The target is a bacterial DUF3303 domain-containing protein.

Target sequence: MTMRYMVIEKFKNGAGPVYERFNTHGRMMPLGLEYIDSWLTEDKTVCYQLMEAKDPDLFKAWTDKWADLVDFEIIPLATERKP

Starting minibinder: SKKHFSREELEKIAERIIGLIERLIPKAHPLAAENLRQILAEFEKRVKEDPDLREVLKRAAKLLKQYAEVFGAKEEPELREIYEELERILELLN

This is the structural model for those sequences.
Amino acid sequence: MTMRYMVIEKFKNGAGPVYERFNTHGRMMPLGLEYIDSWLTEDKTVCYQLMEAKDPDLFKAWTDKWADLVDFEIIPLATERKP
Amino acid sequence: SKKHFSREELEKIAERIIGLIERLIPKAHPLAAENLRQILAEFEKRVKEDPDLREVLKRAAKLLKQYAEVFGAKEEPELREIYEELERILELLN
């Protein structure tokens, strides 16, 4: 069963280094972890990123590639929709 | 309605995807190339083991499209060809 997560990405040294690595390498996601959409704060210091994963253990493999630049908080999202 | 595929048809699509990964690897920066090799290994494993092969193929194709786009599919003809083939695969599996 595929679950959704809100991933909060706090950029340790601003957006520049993150964009530089992203523009060169992409997100570097493993198979099984899917990017859906994201929203950057106006000051470009935090990104709220909606993701899907069948196996949440996949997040560590991905976040380890970014840990020098980004602090992550990974929040499971409810499967129940509000009325 | 959703198009039905036999296991054999899905395995042929898997072989197309493997070829595309192999073409992407030499175009990638070393760190991304290593990620693509890991993706290839995991993909081949899931093709053999996962009961929902169609979903495995769709997720792989979506992921590889993102790699192709970042590597320069808008500017490089070979990368654009790979990107477009992945789009055709996704449309076929839709």

Every structure and every verdict on binding here comes from computation, and none from measurement.

## Variant 1

What does L31Q+I39M+A60L, spanning helices 2 and 3, do to the starting binder?

Prediction: The modelled interaction gets weaker, so the starting design remains the incumbent, the best so far. There, binder L31 rests against target H25 and M28, while I39 and A60 only graze the target. The variant cannot be placed reliably, and no one mutation can be blamed.

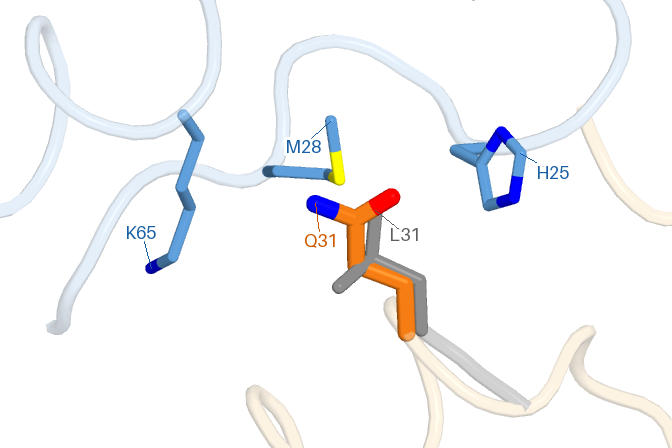
Binder L31Q, overlaid on the earlier pose near target H25, M28 and K65, with the old side chain gray, the new one orange and target residues blue. In every panel, a dashed line is a polar contact in that particular model; a bond that most other predictions lack is treated as absent in the text.

## Variant 2

How does L31E fare alone in binder helix 2?

Prediction: It strengthens the modelled interaction and is carried forward. Glutamate keeps leucine's contact with target H25 but no longer packs against M28. Elsewhere, binder V70 gains target F22 and N23, and binder Y67 adds a hydrogen bond to the target's M28 backbone, though packing against target T24 and K65 is lost. The site may be exposed enough to suit a charged side chain.

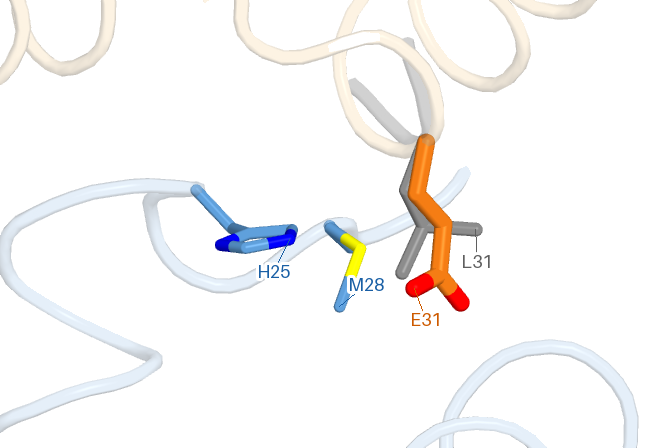
Binder L31E beside target H25 and M28.

## Variant 3

What follows from N35Q+E42L+F43V in binder helix 2?

Prediction: A far weaker modelled interaction leaves the incumbent in place. Binder N35 had hydrogen-bonded to the backbone of target M28, while E42 and F43 lay against target L31. A longer amide and reshaped packing may spoil both patches, but the variant has no dependable pose to confirm this.

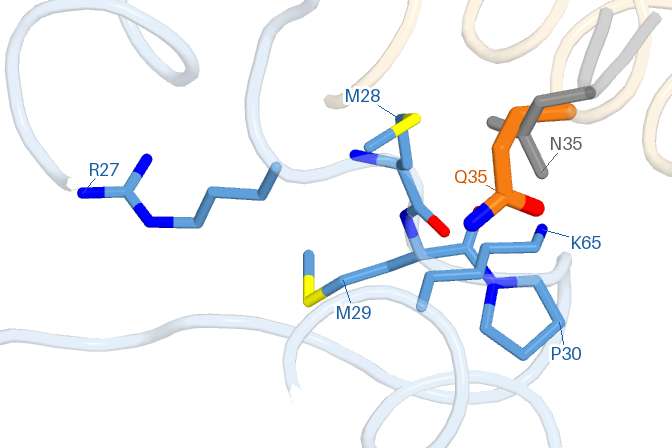
Binder N35Q, overlaid on the earlier pose near target M28, M29 and K65.

## Variant 4

What if E42Q removes a charge from binder helix 2?

Prediction: The modelled interaction weakens, and E42 stays. Glutamate packs against target L31, whereas glutamine hydrogen-bonds to that residue's backbone. The contacts do not explain the loss, but they show that a new hydrogen bond need not improve a design.

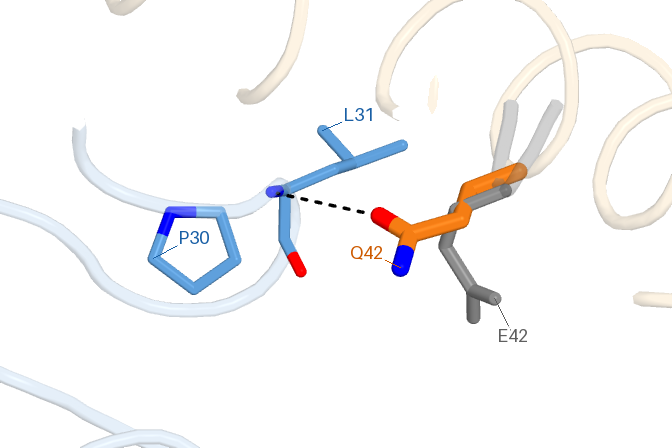
Binder E42Q beside target P30 and L31.

## Variant 5

How does binder helix 2 respond to E31V+N35L?

Prediction: The modelled interaction gets much weaker, and the pair is dropped. In the incumbent, E31 touches target H25 and N35 bonds to the target's M28 backbone. Leucine's side chain cannot make that bond, a plausible cost, although the variant's placement is uncertain and valine may contribute.

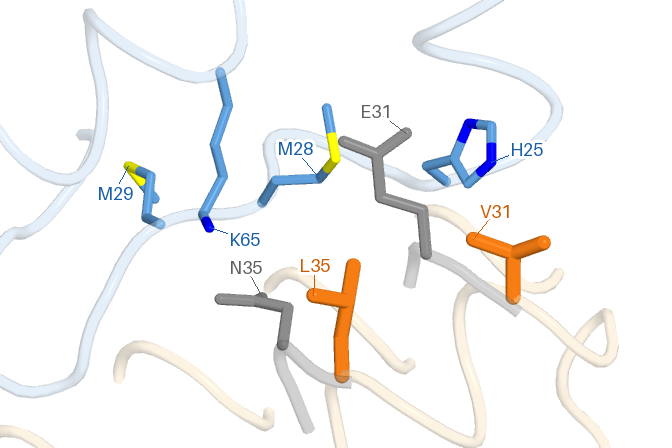
Binder E31V+N35L with target H25, M28, M29 and K65.

## Variant 6

Does L63V, in binder helix 3, make a difference?

Prediction: Yes, it greatly weakens the modelled interaction and is discarded. Binder L63 sits against target L31, and with valine no reliable arrangement emerges. The shorter side chain may fail to reach the target, and its branching near the backbone is less suited to a helix.

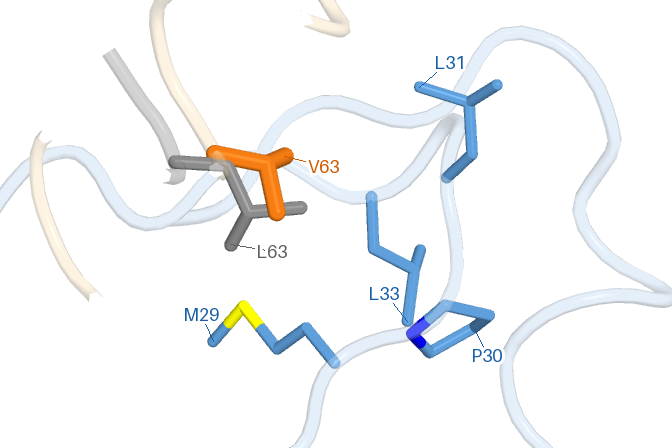
Binder L63V near target M29, P30, L31 and L33.

## Variant 7

What comes of E42G+F43H+V70R, across binder helices 2 and 3?

Prediction: The incumbent holds, as the modelled interaction becomes far weaker. Binder E42 and F43 had covered target L31, and binder V70 had met target F22, N23 and G26. Glycine removes a side chain, histidine is more polar and arginine is long and charged. Any of these could hurt, and there is no trustworthy pose to inspect.

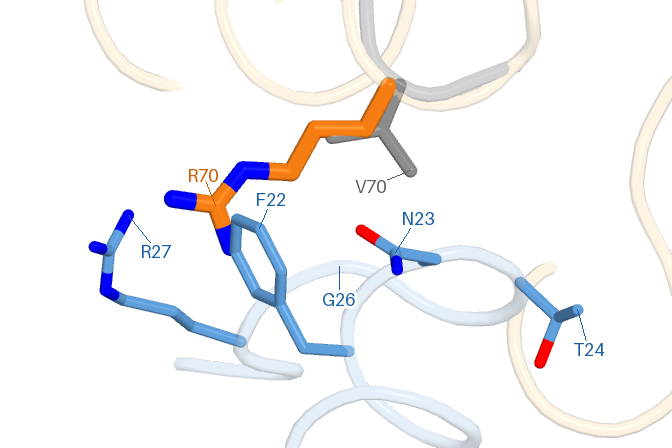
Binder V70R, overlaid on the earlier pose near target F22, N23 and G26.

## Variant 8

And what of Q38E+R59L+L63Q, in the same two helices?

Prediction: The modelled interaction gets stronger, making this the incumbent. Binder L59 gives up arginine's salt bridges to target E34 and E52 and packs against E34 instead. Binder Q63 trades packing on target L31 for a hydrogen bond to the target's M29 backbone, while binder E38 makes no lasting contact. Glutamine may offer reach that valine lacked, though its contribution is not isolated.

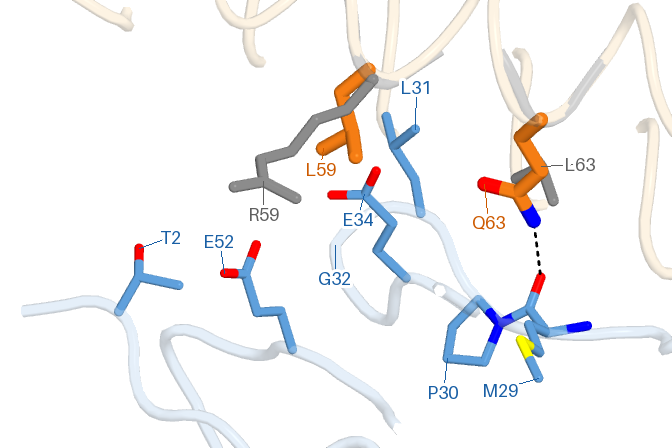
Binder R59L+L63Q with target M29, L31, E34 and E52.

## Variant 9

What happens when Y67D replaces a ring with an acid in binder helix 3?

Prediction: The modelled interaction strengthens, and D67 is kept. Tyrosine had touched target G26 and hydrogen-bonded to the backbone of M28 and M29, yet aspartate holds no steady contact. Binder N35 gains a hydrogen bond to target K65, so removing the ring perhaps lets the helices settle differently.

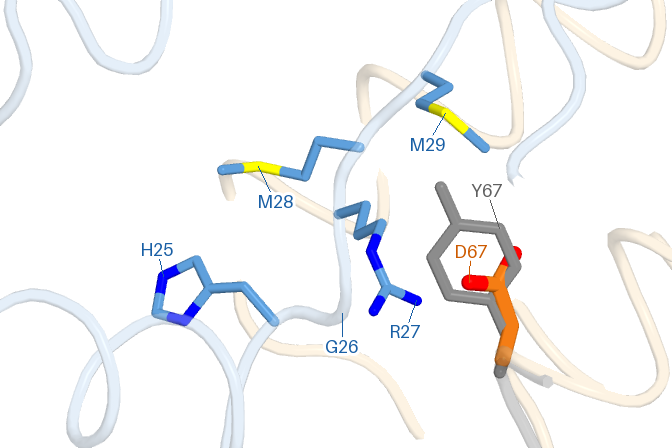
Binder Y67D near target G26, M28 and M29.

## Variant 10

How do two tyrosines, F43Y+K62Y, fare in binder helices 2 and 3?

Prediction: Together they weaken the modelled interaction, and neither is retained. Binder position 43 goes from packing against target L31 to merely brushing it, and position 62 loses its salt bridge to target E34. The lost hydrophobic contact, the lost charge pair or both could be responsible.

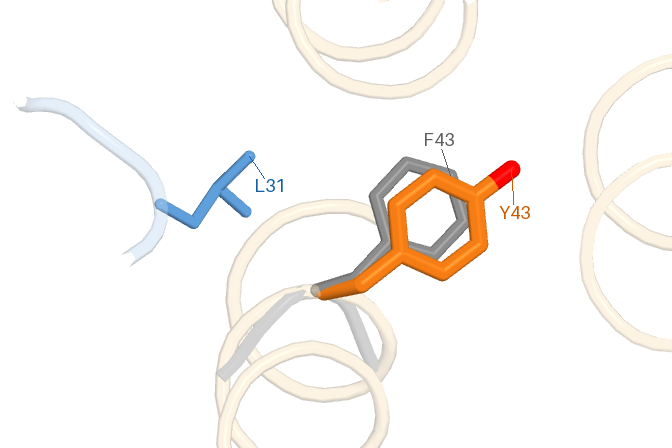
Binder F43Y beside target L31.

## Variant 11

What if E31L restores the original leucine in binder helix 2?

Prediction: The modelled interaction gets weaker, so E31 remains. Either side chain only skims target H25 and M28, but with leucine, binder N35 touches target K65 without hydrogen-bonding to it. Glutamate is now favored in both directions of the swap, possibly through an effect on its neighbors.

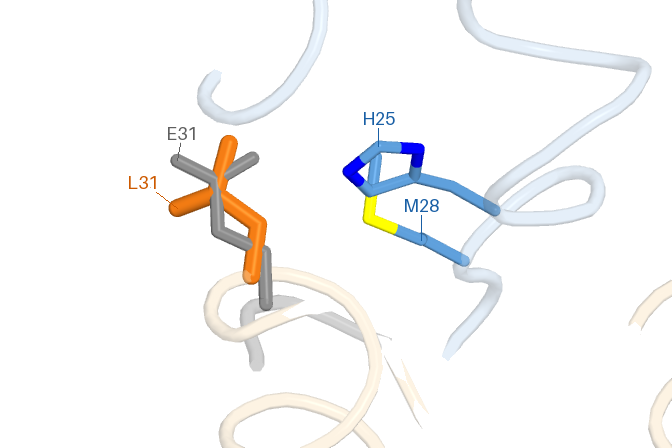
Binder E31L beside target H25 and M28.

## Variant 12

Where does R46H+L59H, in binder helices 2 and 3, lead?

Prediction: The modelled interaction is essentially unchanged, and the incumbent stays. Binder position 46 remains at the fringe, while H59 keeps leucine's contact with target E34 but not L31 or G32. New contacts from binder Q66 to target R27 and from binder V70 to target T24 may compensate.

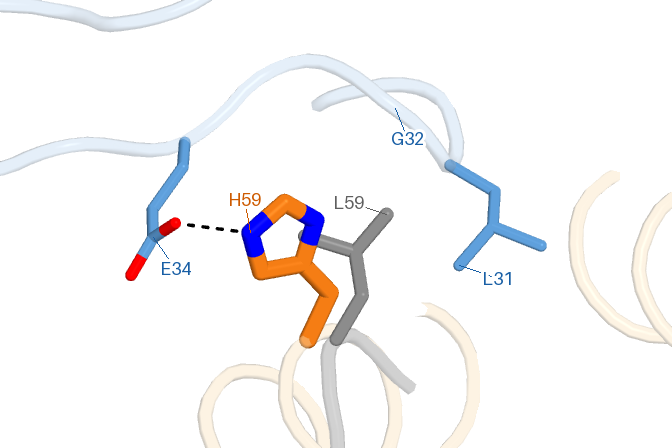
Binder L59H with target L31, G32 and E34.

## Variant 13

What is the effect of E42W in binder helix 2?

Prediction: The modelled interaction weakens sharply, and glutamate is retained. Tryptophan loses the contact that E42 makes with target L31, although binder A60 now reaches that residue. The bulky ring may not fit here, and since the similarly sized glutamine also loses ground, charge may matter too.

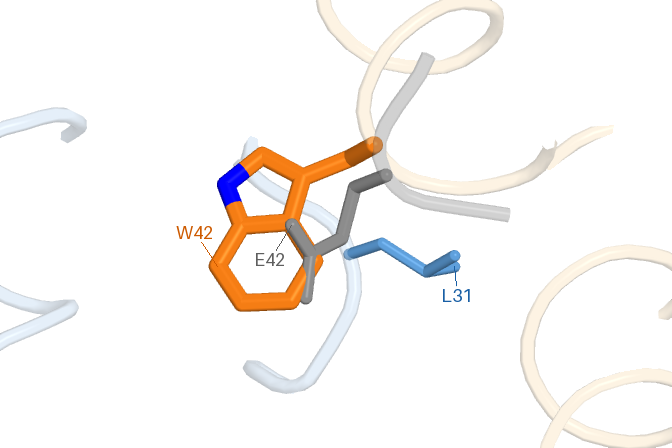
Binder E42W beside target L31.

## Variant 14

How does Q66D play out in binder helix 3?

Prediction: A stronger modelled interaction brings D66 into the incumbent. Glutamine only grazes target R27 and Y35, and aspartate has no persistent partner, so direct contacts do not explain the gain. Longer-range attraction to the positive target R27 is one possibility.

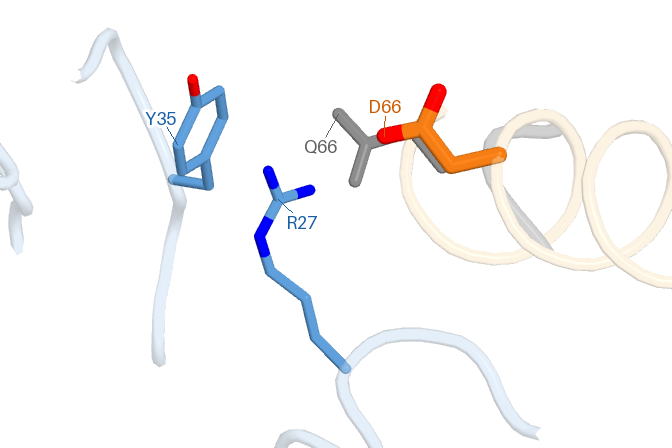
Binder Q66D near target R27 and Y35.

## Variant 15

What does K58R+L64A do in the same helix?

Prediction: The modelled interaction grows stronger, and both mutations are carried forward. Binder R58 forms a salt bridge with target E34, where lysine had no steady contact, while position 64 stays off the interface. Binder K62 adds packing against target E34 and a bond to the target's Y35 backbone, and binder D52 pairs with target K54. Arginine's broad charged tip is a plausible cause, but an indirect effect of A64 cannot be excluded.

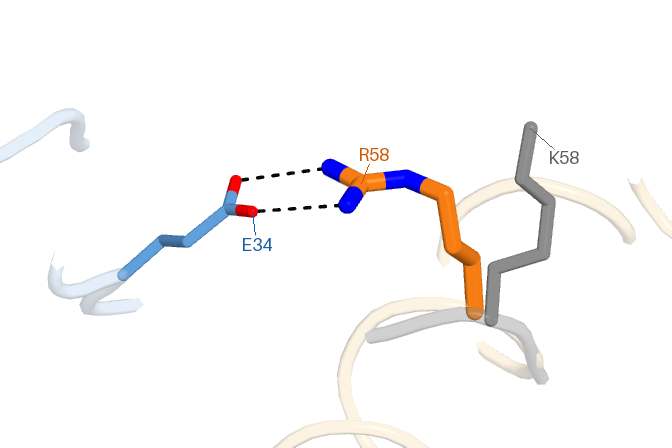
Binder K58R beside target E34.

## Variant 16

How does H29Y+N35M, in a binder loop and helix 2, compare with the incumbent?

Prediction: Its modelled interaction is weaker, so it is set aside. Binder Y29 adds target T24 to the contact with H25. Binder M35 spreads over target M28, M29, P30 and K65 but loses asparagine's hydrogen bonds to the M29 backbone and K65. Those bonds may be worth more than the added packing and a new salt bridge from binder E31 to target K65.

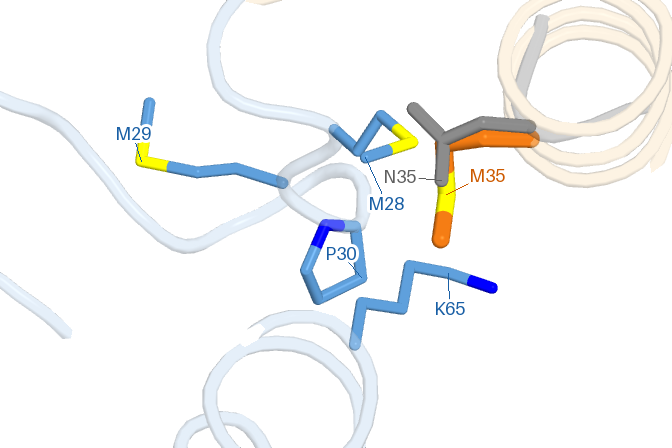
Binder N35M with target M28, M29, P30 and K65.

## Variant 17

What about H29K+D67Y, which alters that loop and returns tyrosine to helix 3?

Prediction: The modelled interaction gets weaker, and the incumbent stands. Binder K29 reaches target T24 as well as H25, and binder Y67 regains target G26 and the M28 backbone. However, the binder loses its links from N35 to target K65 and from D52 to target K54. This fits the earlier preference for aspartate at 67, though K29 may share the blame.

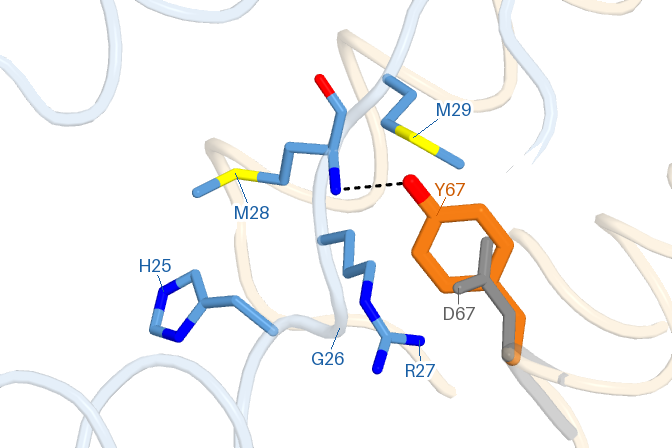
Binder D67Y near target G26, R27 and M28.

## Variant 18

What results from N35D+F71M, in binder helices 2 and 3?

Prediction: The modelled interaction becomes much weaker, and neither mutation is kept. Binder D35 forms a salt bridge with target K65 but loses the bond to the target's M29 backbone, perhaps because aspartate lacks asparagine's hydrogen-bond donor. Binder M71 also loses the contact that phenylalanine makes with target H25. The two effects cannot be separated.

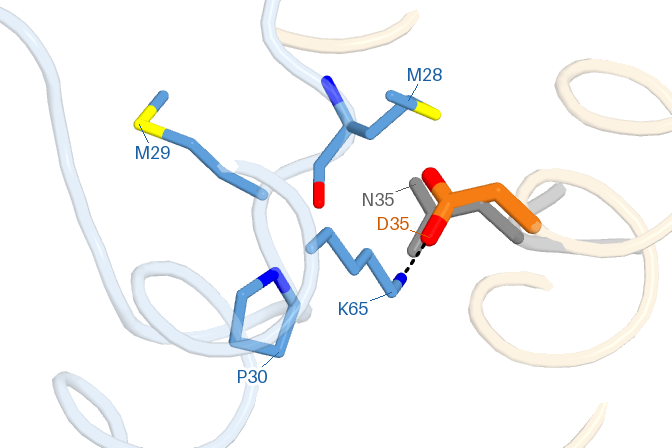
Binder N35D with target M28, M29, P30 and K65.

## What does this target want from a binder?

The best design is variant 15, which carries L31E+Q38E+K58R+R59L+L63Q+L64A+Q66D+Y67D. Its modelled interaction is far stronger than the starting design's, and its interface is predicted with confidence.

Final minibinder: SKKHFSREELEKIAERIIGLIERLIPKAHPEAAENLREILAEFEKRVKEDPDLREVLRLAAKQAKDDAEVFGAKEEPELREIYEELERILELLN

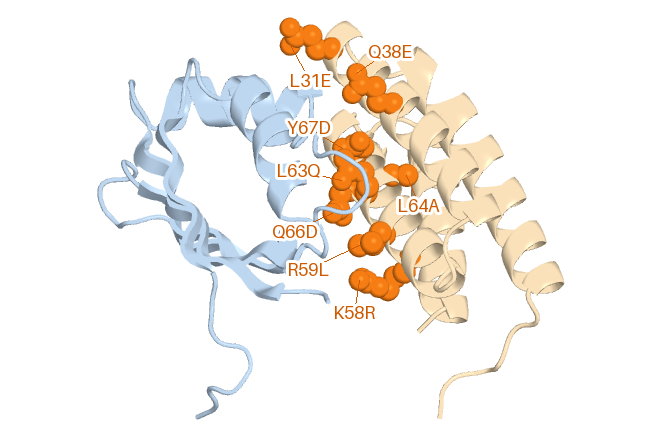
The final complex, with the target pale blue, the binder pale orange and side chains that differ from the start as orange spheres.

The predictions favor amides that hydrogen-bond to the target's loop backbone at M29, supplied by binder N35 and Q63, with N35 also reaching target K65. Around them, binder E42 and F43 pack against target L31, binder H29, A32 and F71 meet target H25, and the small hydrophobic V70 of the binder lies against target F22, N23 and G26. The acidic target E34 appears best served by positive side chains at binder 58 and 62, with L59 alongside. At binder 31, 66 and 67, acidic residues are each favored despite making little direct contact.

The predictions argue against glutamine or tryptophan at binder 42, valine at 63, leucine at 31 and tyrosine at 67. Every variant that replaces binder N35 or F43 also has a weaker modelled interaction, though always with other mutations present. Extra contacts alone are a poor guide, particularly when they come at the cost of N35's hydrogen bonds.